# Reading an antibody interface on a glutathione S-transferase-like protein

The surface this antibody covers is mostly loop, with acidic side chains near the middle, a short helix alongside and a patch of strand at one edge. It belongs to a glutathione S-transferase-like protein from Gonapodya prolifera, and the binder is a paired heavy-chain and light-chain variable domain. All structures and shifts in binding here are computed, and none has been checked by experiment.

Target: MAPNLTLYFSVGSCSGASYLALKVAKIPFTAIRADTKTHKIVATGEDYYQINPKGAVPSLFIDGDLLTENAAILPYIADLAPEAKLAPAAGTPLRYKLHEALSEVGVDLHKLGFGALFNPALQGEARDAQVAKLHGYLKRFDTKLSKNKWLLGETLSVADFYAAVCFSWGAFLKISYDDYPNIVRYQKDFDAVPGIAEAKAEWLSGGPKA

Starting binder: VH: EVQLQQSGPELVKPGASVKMSCKASGYFSTSFYMHWVKQKPGQGLEWIGYISQYRGEIKYNEKFKGKATLTSDKSSSTAYMELSSLTSEDSAVYYCARLGHVSYWGQGTLVTVSA VL: DIVMTQSPATLSVTPGDRVSLSCRASQSIKIGLHWYRQKSHESPRLLIKYASQLDSGIPSRFSGSGSGSDFTLSINSVEPEDVGVYYCQNVSTDSATFGSGTKLEIK

Predicted complex (target, then binder):
């Protein structure tokens, strides 16, 4: 029996990885937009802290049970639709390389690299230092991608959904990727995945039209 | 699955106080807002307030300020409500509930105020 | 604060009847409305969330509609097990305001 899924997401955030994965895997779900600056559900005005006490997106309800964090949600999505081939099977050695990649994306790229740059109070020398730190992480990922088409090698996985969303923040933050040709190639490869362009347009417009 | 187990019925005298409990079982039970709701016999549902231990936030319905006091114990996943200066108007079933996207309700605690 | 007004107060029906219960908010709550049924001596059970979404395990004879300030719960063929009191709840704010209830009875 297929689970009843509801994804709480926001436009432009890391929750896009889960949104895109659900769409590409063709898994039915209800999408509910939260505004993480006001902590309100857009369609209802409901306090988002009532939904997720951390106030963060994504939040995935699975038949009423709450699951949070892309690193947990993305493997769950992949396992619901194994025919979409978005993750190695549980219990195989390559599966745990997926978990390693998700952790590196979430910790290194997302939180340590990009995270502080979204705070408008971070300015001057402190901002310059954070940008330099981000470039260090970008270089490490670019080197990995010089040897592999995708983070796990030749096959796409849900780790790539997370990384691609994070890399898209570079343009928003005006971070040059001139020194990262493999990240640029990776972005083009991800955008060419069947279903991504349509799913991304829907996500960035605020979710499905009624 | 989240379950909410409330303390047993209370028979109390006017002017006394009573403290009831709501123990949540299941993952992240102390991280959610816990609502309290009053229902007098044969009457509707009246919201008392909520407590969120994770956020350190408490909100009361103005009608219940000074009557109800909400607290919680993170280590035992238990929320508490104390009712003070009891009168016959406080005789009711009191529910704890997680509300919002999902709905989980305790079984209710009957409070009877009798001289 | 937002006041939730339900009508009718009591509705007496025959099994198989199609019924509609009304809930009105004192100001717009968009789709921030839930519906509950409380059977005698039981805790309330969530039926419909966000005005129109059936909760898991709720029979398809139940449906919800409306947005803004006017909302309807419909039962397209009442069964004897549907006896109880139906409450609407505002979820558009952090205060969980309930309507006064509609009692559904079988003749």

Numbering runs sequentially along each chain. Binder residues are labelled heavy-chain or light-chain, and all others are the target's. Each candidate is built on the running best and compared with it.

## Heavy-chain valine 102 to leucine; light-chain tyrosine 50 to phenylalanine and serine 92 to glycine

Q: Heavy-chain Val102 rests against Phe61 and Gly64. Light-chain Tyr50 hydrogen-bonds to Tyr8 and Glu46, while light-chain Ser92 grazes the Thr44–Glu46 loop. Do these changes damage the interface?

A: Yes, predicted binding suffers badly, and no reliable complex emerges. Phenylalanine lacks tyrosine's hydrogen-bonding hydroxyl, which may contribute.

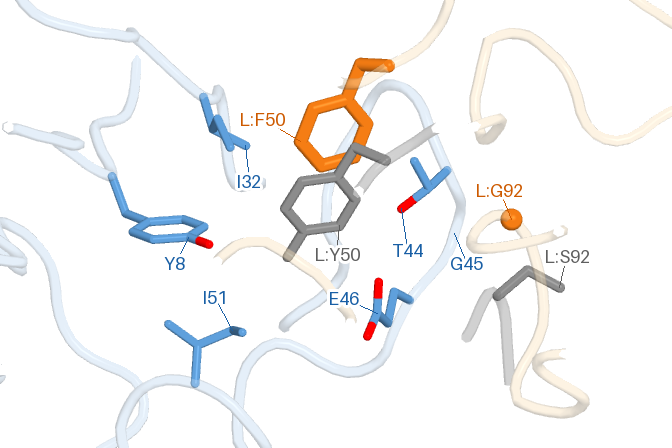
Light-chain tyrosine 50 to phenylalanine and serine 92 to glycine near Tyr8, Thr44 and Glu46, with old side chains gray, new ones orange and target residues blue. The close-ups each come from a single predicted structure, whose polar contacts are dashed; a bond that most other predictions lack is treated as absent in the text.

## Heavy-chain valine 102 to phenylalanine; light-chain lysine 30 to arginine and serine 92 to threonine

Q: Light-chain Lys30 hydrogen-bonds to the Val42 backbone and leans on Ala43. The other two sit by Phe61 and Gly45, respectively. Does binding stay intact?

A: No, it is predicted to be severely impaired. All three side chains grow, but without a trustworthy structure, crowding is only a guess.

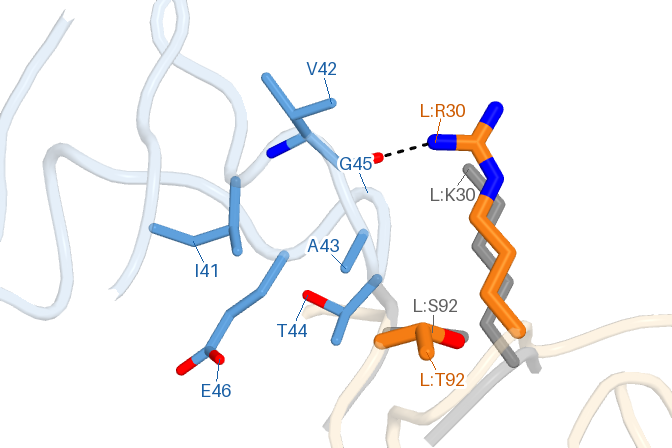
Light-chain lysine 30 to arginine and serine 92 to threonine along Ile41–Glu46.

## Heavy-chain tyrosine 54 to phenylalanine and glycine 100 to asparagine; light-chain serine 92 to alanine

Q: Heavy-chain Tyr54 lies against Pro53 and Lys54, and the two small residues skim Glu46. Do we lose affinity?

A: Yes, predicted affinity falls sharply. The binder's placement becomes uncertain, and no single change can be blamed.

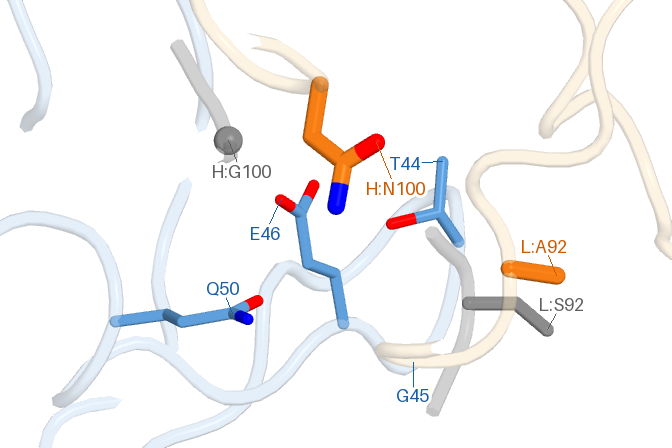
Light-chain serine 92 to alanine and heavy-chain glycine 100 to asparagine near Glu46 and Gln50.

## Heavy-chain serine 31 to asparagine and valine 102 to phenylalanine; light-chain aspartate 94 to proline

Q: Heavy-chain Ser31 brushes Pro53, heavy-chain Val102 meets Phe61, and light-chain Asp94 sits near the like-charged Asp47. Does this candidate improve or spoil binding?

A: It is predicted to spoil it badly, leaving no dependable structure. Every enlargement of heavy-chain Val102 so far accompanies a large loss, hinting at limited room.

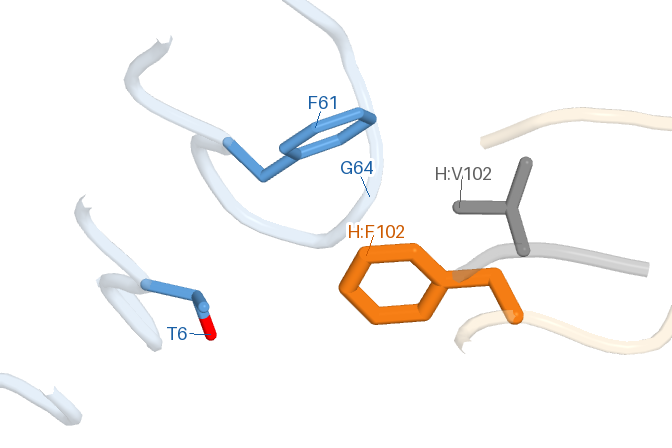
Heavy-chain valine 102 to phenylalanine beside Thr6, Phe61 and Gly64.

## Heavy-chain serine 31 to leucine; light-chain isoleucine 31 to tryptophan and serine 92 to aspartate

Q: Light-chain Ile31 contacts Ala43 and Thr44, while the serines lightly touch Pro53 and the Glu46 loop. Is the interface harmed?

A: Yes, modelled binding suffers greatly, with no convincing placement. Tryptophan may be too bulky here, and aspartate may repel Glu46.

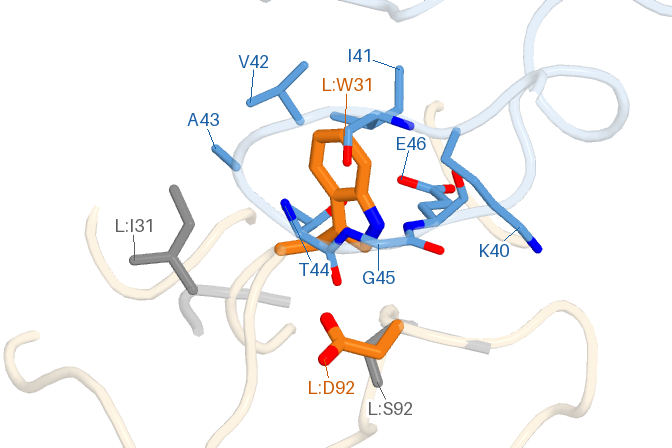
Light-chain isoleucine 31 to tryptophan and serine 92 to aspartate, overlaid on the earlier pose along Lys40–Glu46.

## Heavy-chain tyrosine 33 to aspartate and glycine 100 to valine; light-chain aspartate 94 to proline

Q: Heavy-chain Tyr33 lies against Tyr49 and Gln50. The other two neighbour Glu46 and Asp47. Is binding preserved?

A: No, the prediction is far worse and the complex unresolved. Trading an aromatic ring for an acid near Asp47 plausibly costs packing and adds repulsion.

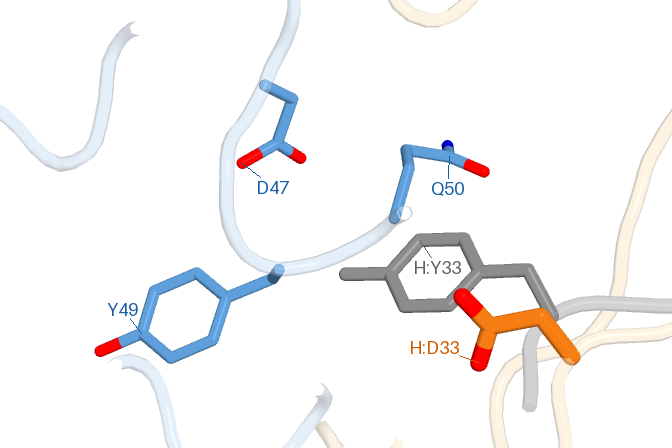
Heavy-chain tyrosine 33 to aspartate, overlaid on the earlier pose near Asp47, Tyr49 and Gln50.

## Heavy-chain tyrosine 33 to serine; light-chain lysine 30 to alanine and serine 92 to leucine

Q: These residues meet Tyr49 and Gln50, the Val42 backbone, and the Thr44–Glu46 loop, respectively. Does affinity drop?

A: Yes, steeply in the prediction, which offers no credible arrangement. Shortening two contacting side chains probably gives up both packing and a hydrogen bond.

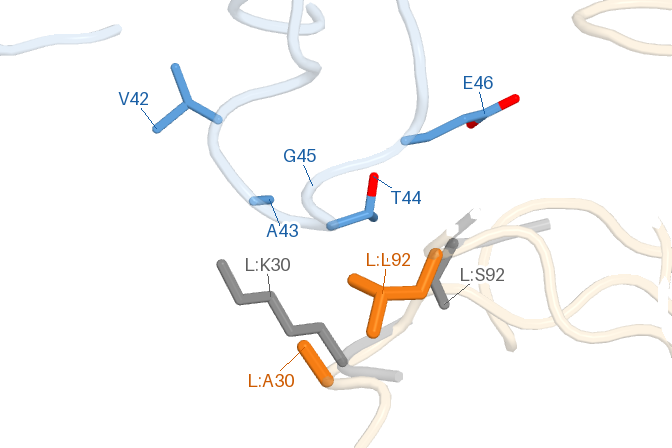
Light-chain serine 92 to leucine and lysine 30 to alanine along Val42–Glu46.

## Heavy-chain tyrosine 33 to arginine

Q: The tyrosine rests on Tyr49 and Gln50. Does arginine help or hurt?

A: It is predicted to help greatly, and this becomes the running best. Arginine keeps both contacts and adds a salt bridge to Asp47. Its long stem can pack while its positive tip reaches the acid, which likely explains the gain.

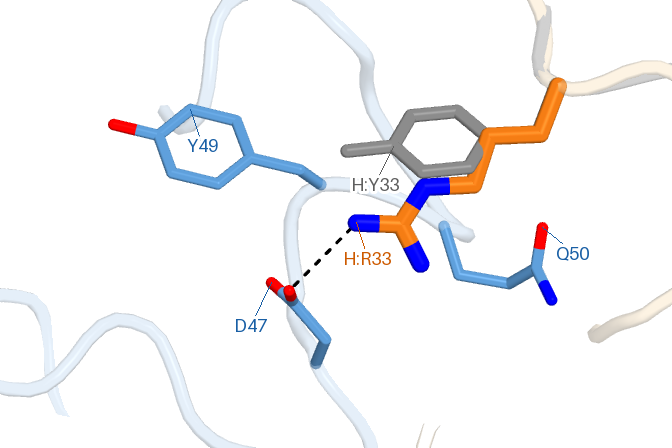
Heavy-chain tyrosine 33 to arginine with Asp47, Tyr49 and Gln50.

## Heavy-chain serine 31 to aspartate and glycine 56 to aspartate; light-chain isoleucine 31 to threonine

Q: Heavy-chain Ser31 grazes Pro53, and heavy-chain Gly56 has no lasting contact. Light-chain Ile31 touches Ala43, and their backbones hydrogen-bond. Do these changes damage the interface?

A: No, binding likely benefits in the model, and all three carry forward. Light-chain Thr31 keeps the backbone bond and adds another to the Ala43 backbone, though heavy-chain Val102 loses touch with Phe61. The aspartates add no contacts, so threonine's hydroxyl is a plausible, unisolated cause.

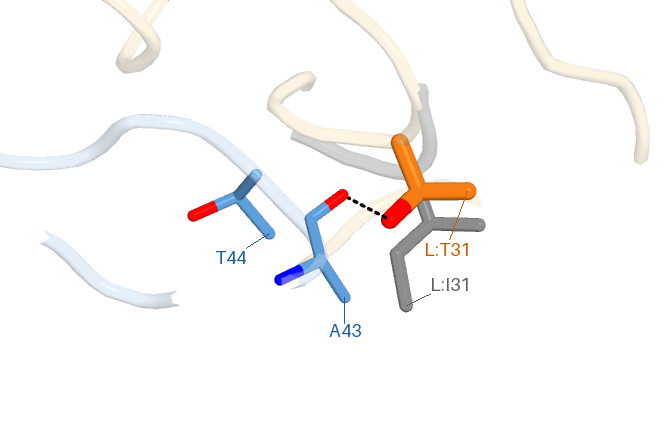
Light-chain isoleucine 31 to threonine beside Ala43 and Thr44.

## Light-chain lysine 30 to glutamate

Q: The lysine bonds to the Val42 backbone and lies along Ala43 and Thr44. Does glutamate leave binding intact?

A: No, predicted binding is impaired. Only its Ala43 contact survives, and light-chain Thr31 loses its backbone-to-backbone bond. Glutamate cannot donate a hydrogen bond to a backbone carbonyl, which probably loosens this edge.

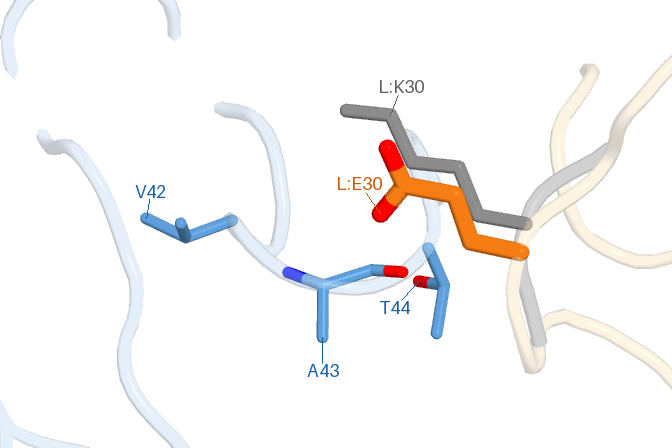
Light-chain lysine 30 to glutamate beside Val42, Ala43 and Thr44.

## Heavy-chain glycine 100 to arginine

Q: The glycine just brushes Glu46, Gln50 and Ile51. Do we lose affinity?

A: Yes, computed affinity plunges, and no reliable structure remains. Despite the nearby acid, there may be no room for a side chain, or the loop may need glycine's flexibility. The earlier asparagine and valine candidates fit either reading.

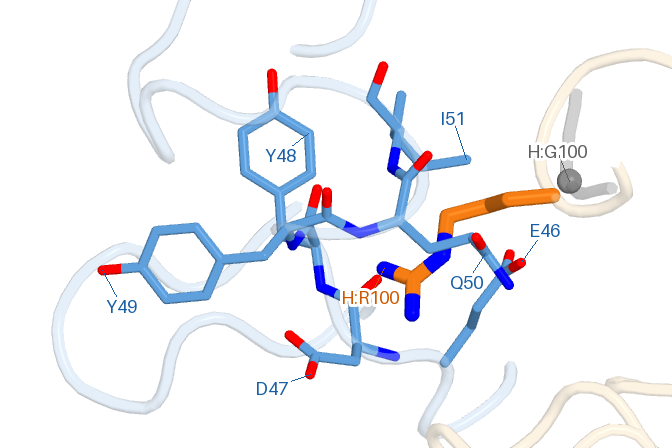
Heavy-chain glycine 100 to arginine, overlaid on the earlier pose along Glu46–Ile51.

## Heavy-chain arginine 33 to asparagine and histidine 101 to tryptophan; light-chain aspartate 94 to lysine

Q: Heavy-chain Arg33 pairs with Asp47, which light-chain Asp94 also touches. Heavy-chain His101 sits against Thr6, Tyr8 and Phe61, hydrogen-bonding to Tyr8. Is this candidate better or worse?

A: Predicted binding is much worse, with the binder's position uncertain. Any benefit from lysine near Asp47 may be outweighed by losing the arginine and crowding the strands.

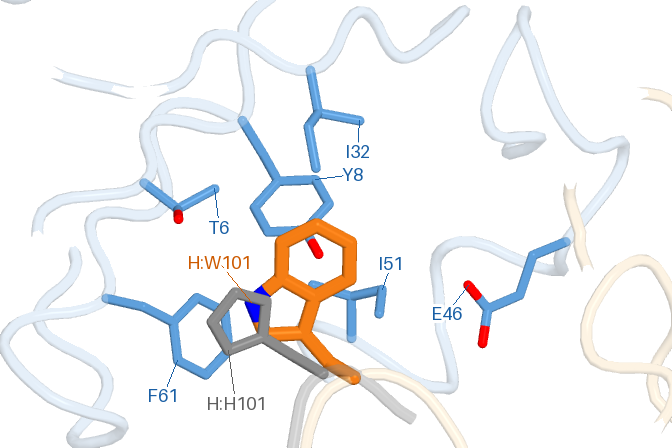
Heavy-chain histidine 101 to tryptophan, overlaid on the earlier pose near Thr6, Tyr8 and Phe61.

## Heavy-chain glycine 100 to lysine; light-chain isoleucine 29 to threonine and threonine 31 to proline

Q: Heavy-chain Gly100 skims Glu46, light-chain Ile29 grazes Thr44, and light-chain Thr31 bonds twice to Ala43. Does the interface suffer?

A: Yes, severely by prediction, and no believable complex forms. Replacing the glycine is again suspect, and proline has neither a backbone NH nor a hydroxyl to offer Ala43.

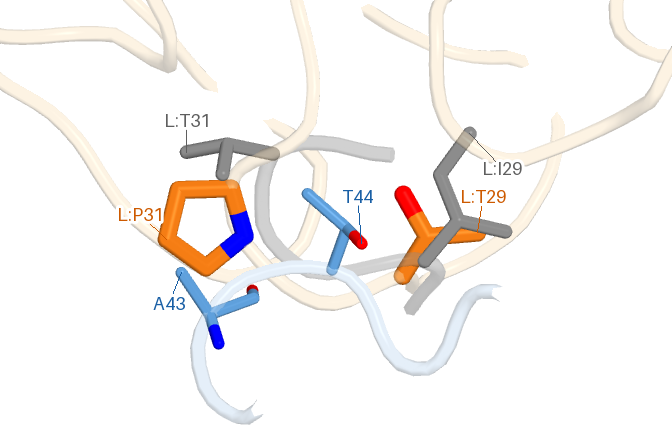
Light-chain threonine 31 to proline and isoleucine 29 to threonine near Ala43 and Thr44.

## Heavy-chain serine 29 to phenylalanine, leucine 99 to phenylalanine and serine 103 to isoleucine

Q: Heavy-chain Leu99 brushes Gln50, and neither serine keeps contact with the target. Does binding survive?

A: Yes, and it is predicted to improve, giving a new running best. The new side chains add no direct contacts. Elsewhere, heavy-chain Phe32 shifts from Pro53 to Phe61 and light-chain Ser92 settles against Gly45, while heavy-chain Val102 leaves Gly64 and light-chain Tyr50 loses its Tyr8 bond. These swaps do not clearly explain the gain; firmer packing within the antibody is one possibility.

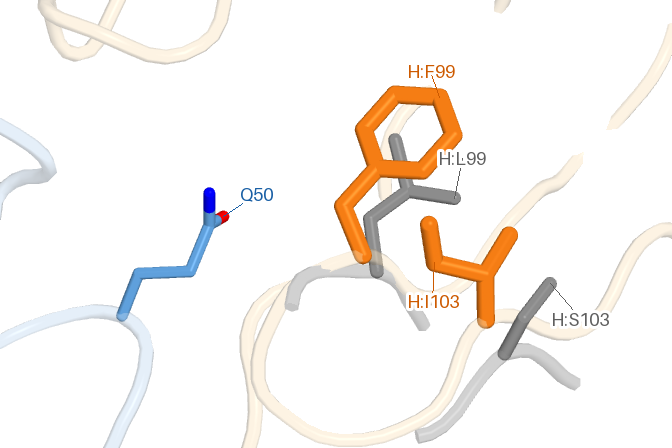
Heavy-chain leucine 99 to phenylalanine and serine 103 to isoleucine, with Gln50.

## Heavy-chain aspartate 31 to asparagine and arginine 33 to asparagine; light-chain serine 95 to proline

Q: Heavy-chain Asp31 grazes Pro53 and Leu66, heavy-chain Arg33 bridges to Asp47, and light-chain Ser95 makes no lasting contact. Is affinity lost?

A: Yes, predicted affinity falls. Heavy-chain Asn33 hydrogen-bonds to Gln50 and the Tyr49 backbone, but the salt bridge is gone, as is the bond from heavy-chain Arg55 to the Pro53 backbone. The new neutral contacts apparently cannot compensate.

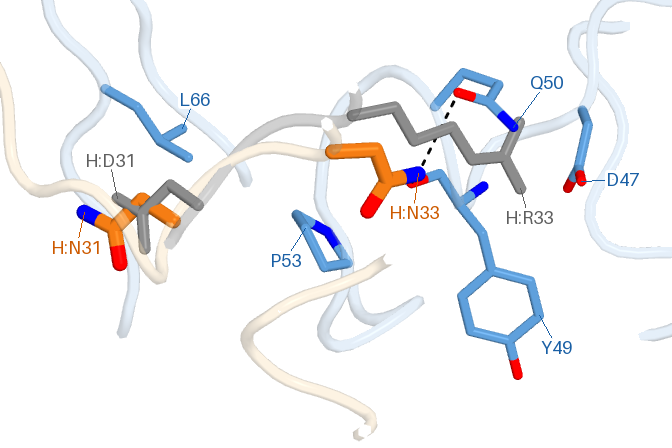
Heavy-chain arginine 33 and aspartate 31, each to asparagine, near Asp47, Tyr49, Gln50 and Pro53.

## Heavy-chain arginine 33 to glutamine, histidine 35 to serine and histidine 101 to methionine

Q: Besides the arginine's salt bridge, heavy-chain His35 hydrogen-bonds to Gln50 and heavy-chain His101 to Tyr8. Do these changes improve or spoil binding?

A: They spoil it badly in the model. All three polar links vanish, along with backbone bonds to Pro53 and Ala43. Methionine still covers Thr6, Tyr8 and Phe61, suggesting that packing alone is not enough.

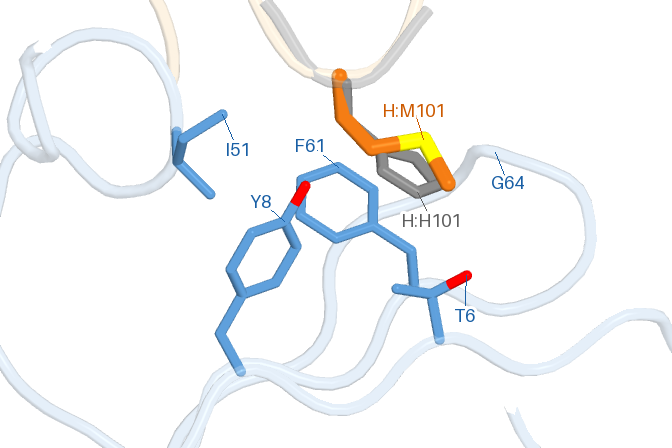
Heavy-chain histidine 101 to methionine beside Thr6, Tyr8 and Phe61.

## Light-chain lysine 30 to arginine

Q: The lysine still bonds to the Val42 backbone and touches Ala43 and Thr44. Does arginine damage the interface?

A: No, predicted binding holds about level, and the running best stays. Arginine preserves those contacts and also reaches Gly45. Either positive donor seems to serve, so the earlier loss involving this change more likely came from its companions.

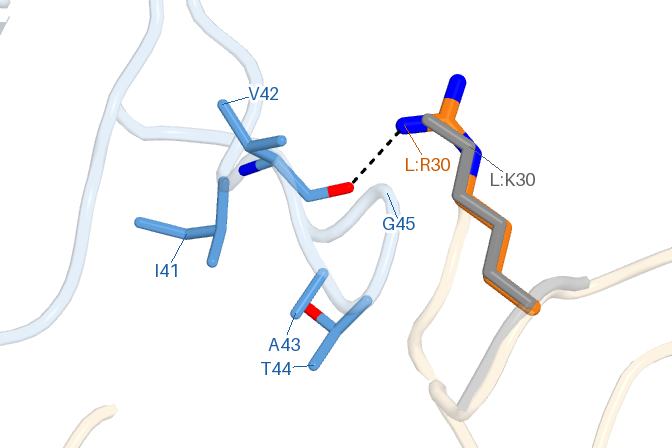
Light-chain lysine 30 to arginine along Ile41–Gly45.

## The final design

The overall best carries heavy-chain Phe29, Asp31, Arg33, Asp56, Phe99 and Ile103, plus light-chain Thr31. Its interface is confidently modelled, and its predicted binding is far better than the start's.

Final binder: VH: EVQLQQSGPELVKPGASVKMSCKASGYFFTDFRMHWVKQKPGQGLEWIGYISQYRDEIKYNEKFKGKATLTSDKSSSTAYMELSSLTSEDSAVYYCARFGHVIYWGQGTLVTVSA VL: DIVMTQSPATLSVTPGDRVSLSCRASQSIKTGLHWYRQKSHESPRLLIKYASQLDSGIPSRFSGSGSGSDFTLSINSVEPEDVGVYYCQNVSTDSATFGSGTKLEIK

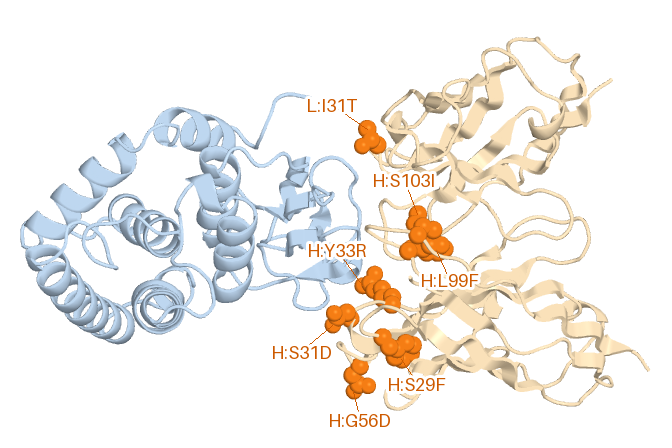
The final complex, with the target pale blue, the binder pale orange and side chains that differ from the start as orange spheres.

## What this target wants

The predictions most clearly favor a long, positive side chain at heavy-chain 33, pairing with Asp47 while lying against Tyr49 and Gln50. Along Val42–Thr44, they favor backbone hydrogen bonds, supplied by lysine or arginine at light-chain 30 and, less certainly, threonine at light-chain 31.

The modelled interface also rests on polar rings: heavy-chain His35 for Gln50, heavy-chain His101 for Tyr8 and light-chain Tyr50 for Glu46. Heavy-chain Phe32 covers Phe61 and Leu66, while heavy-chain Tyr54 and Arg55 meet Pro53. None of these is tested alone.

The predictions argue against an acid at light-chain 30 and against replacing heavy-chain Gly100. More tentatively, since these changes only come in groups, they disfavor shorter side chains at heavy-chain 33, extra bulk at heavy-chain 102, tryptophan or proline at light-chain 31, and replacing light-chain Ser92.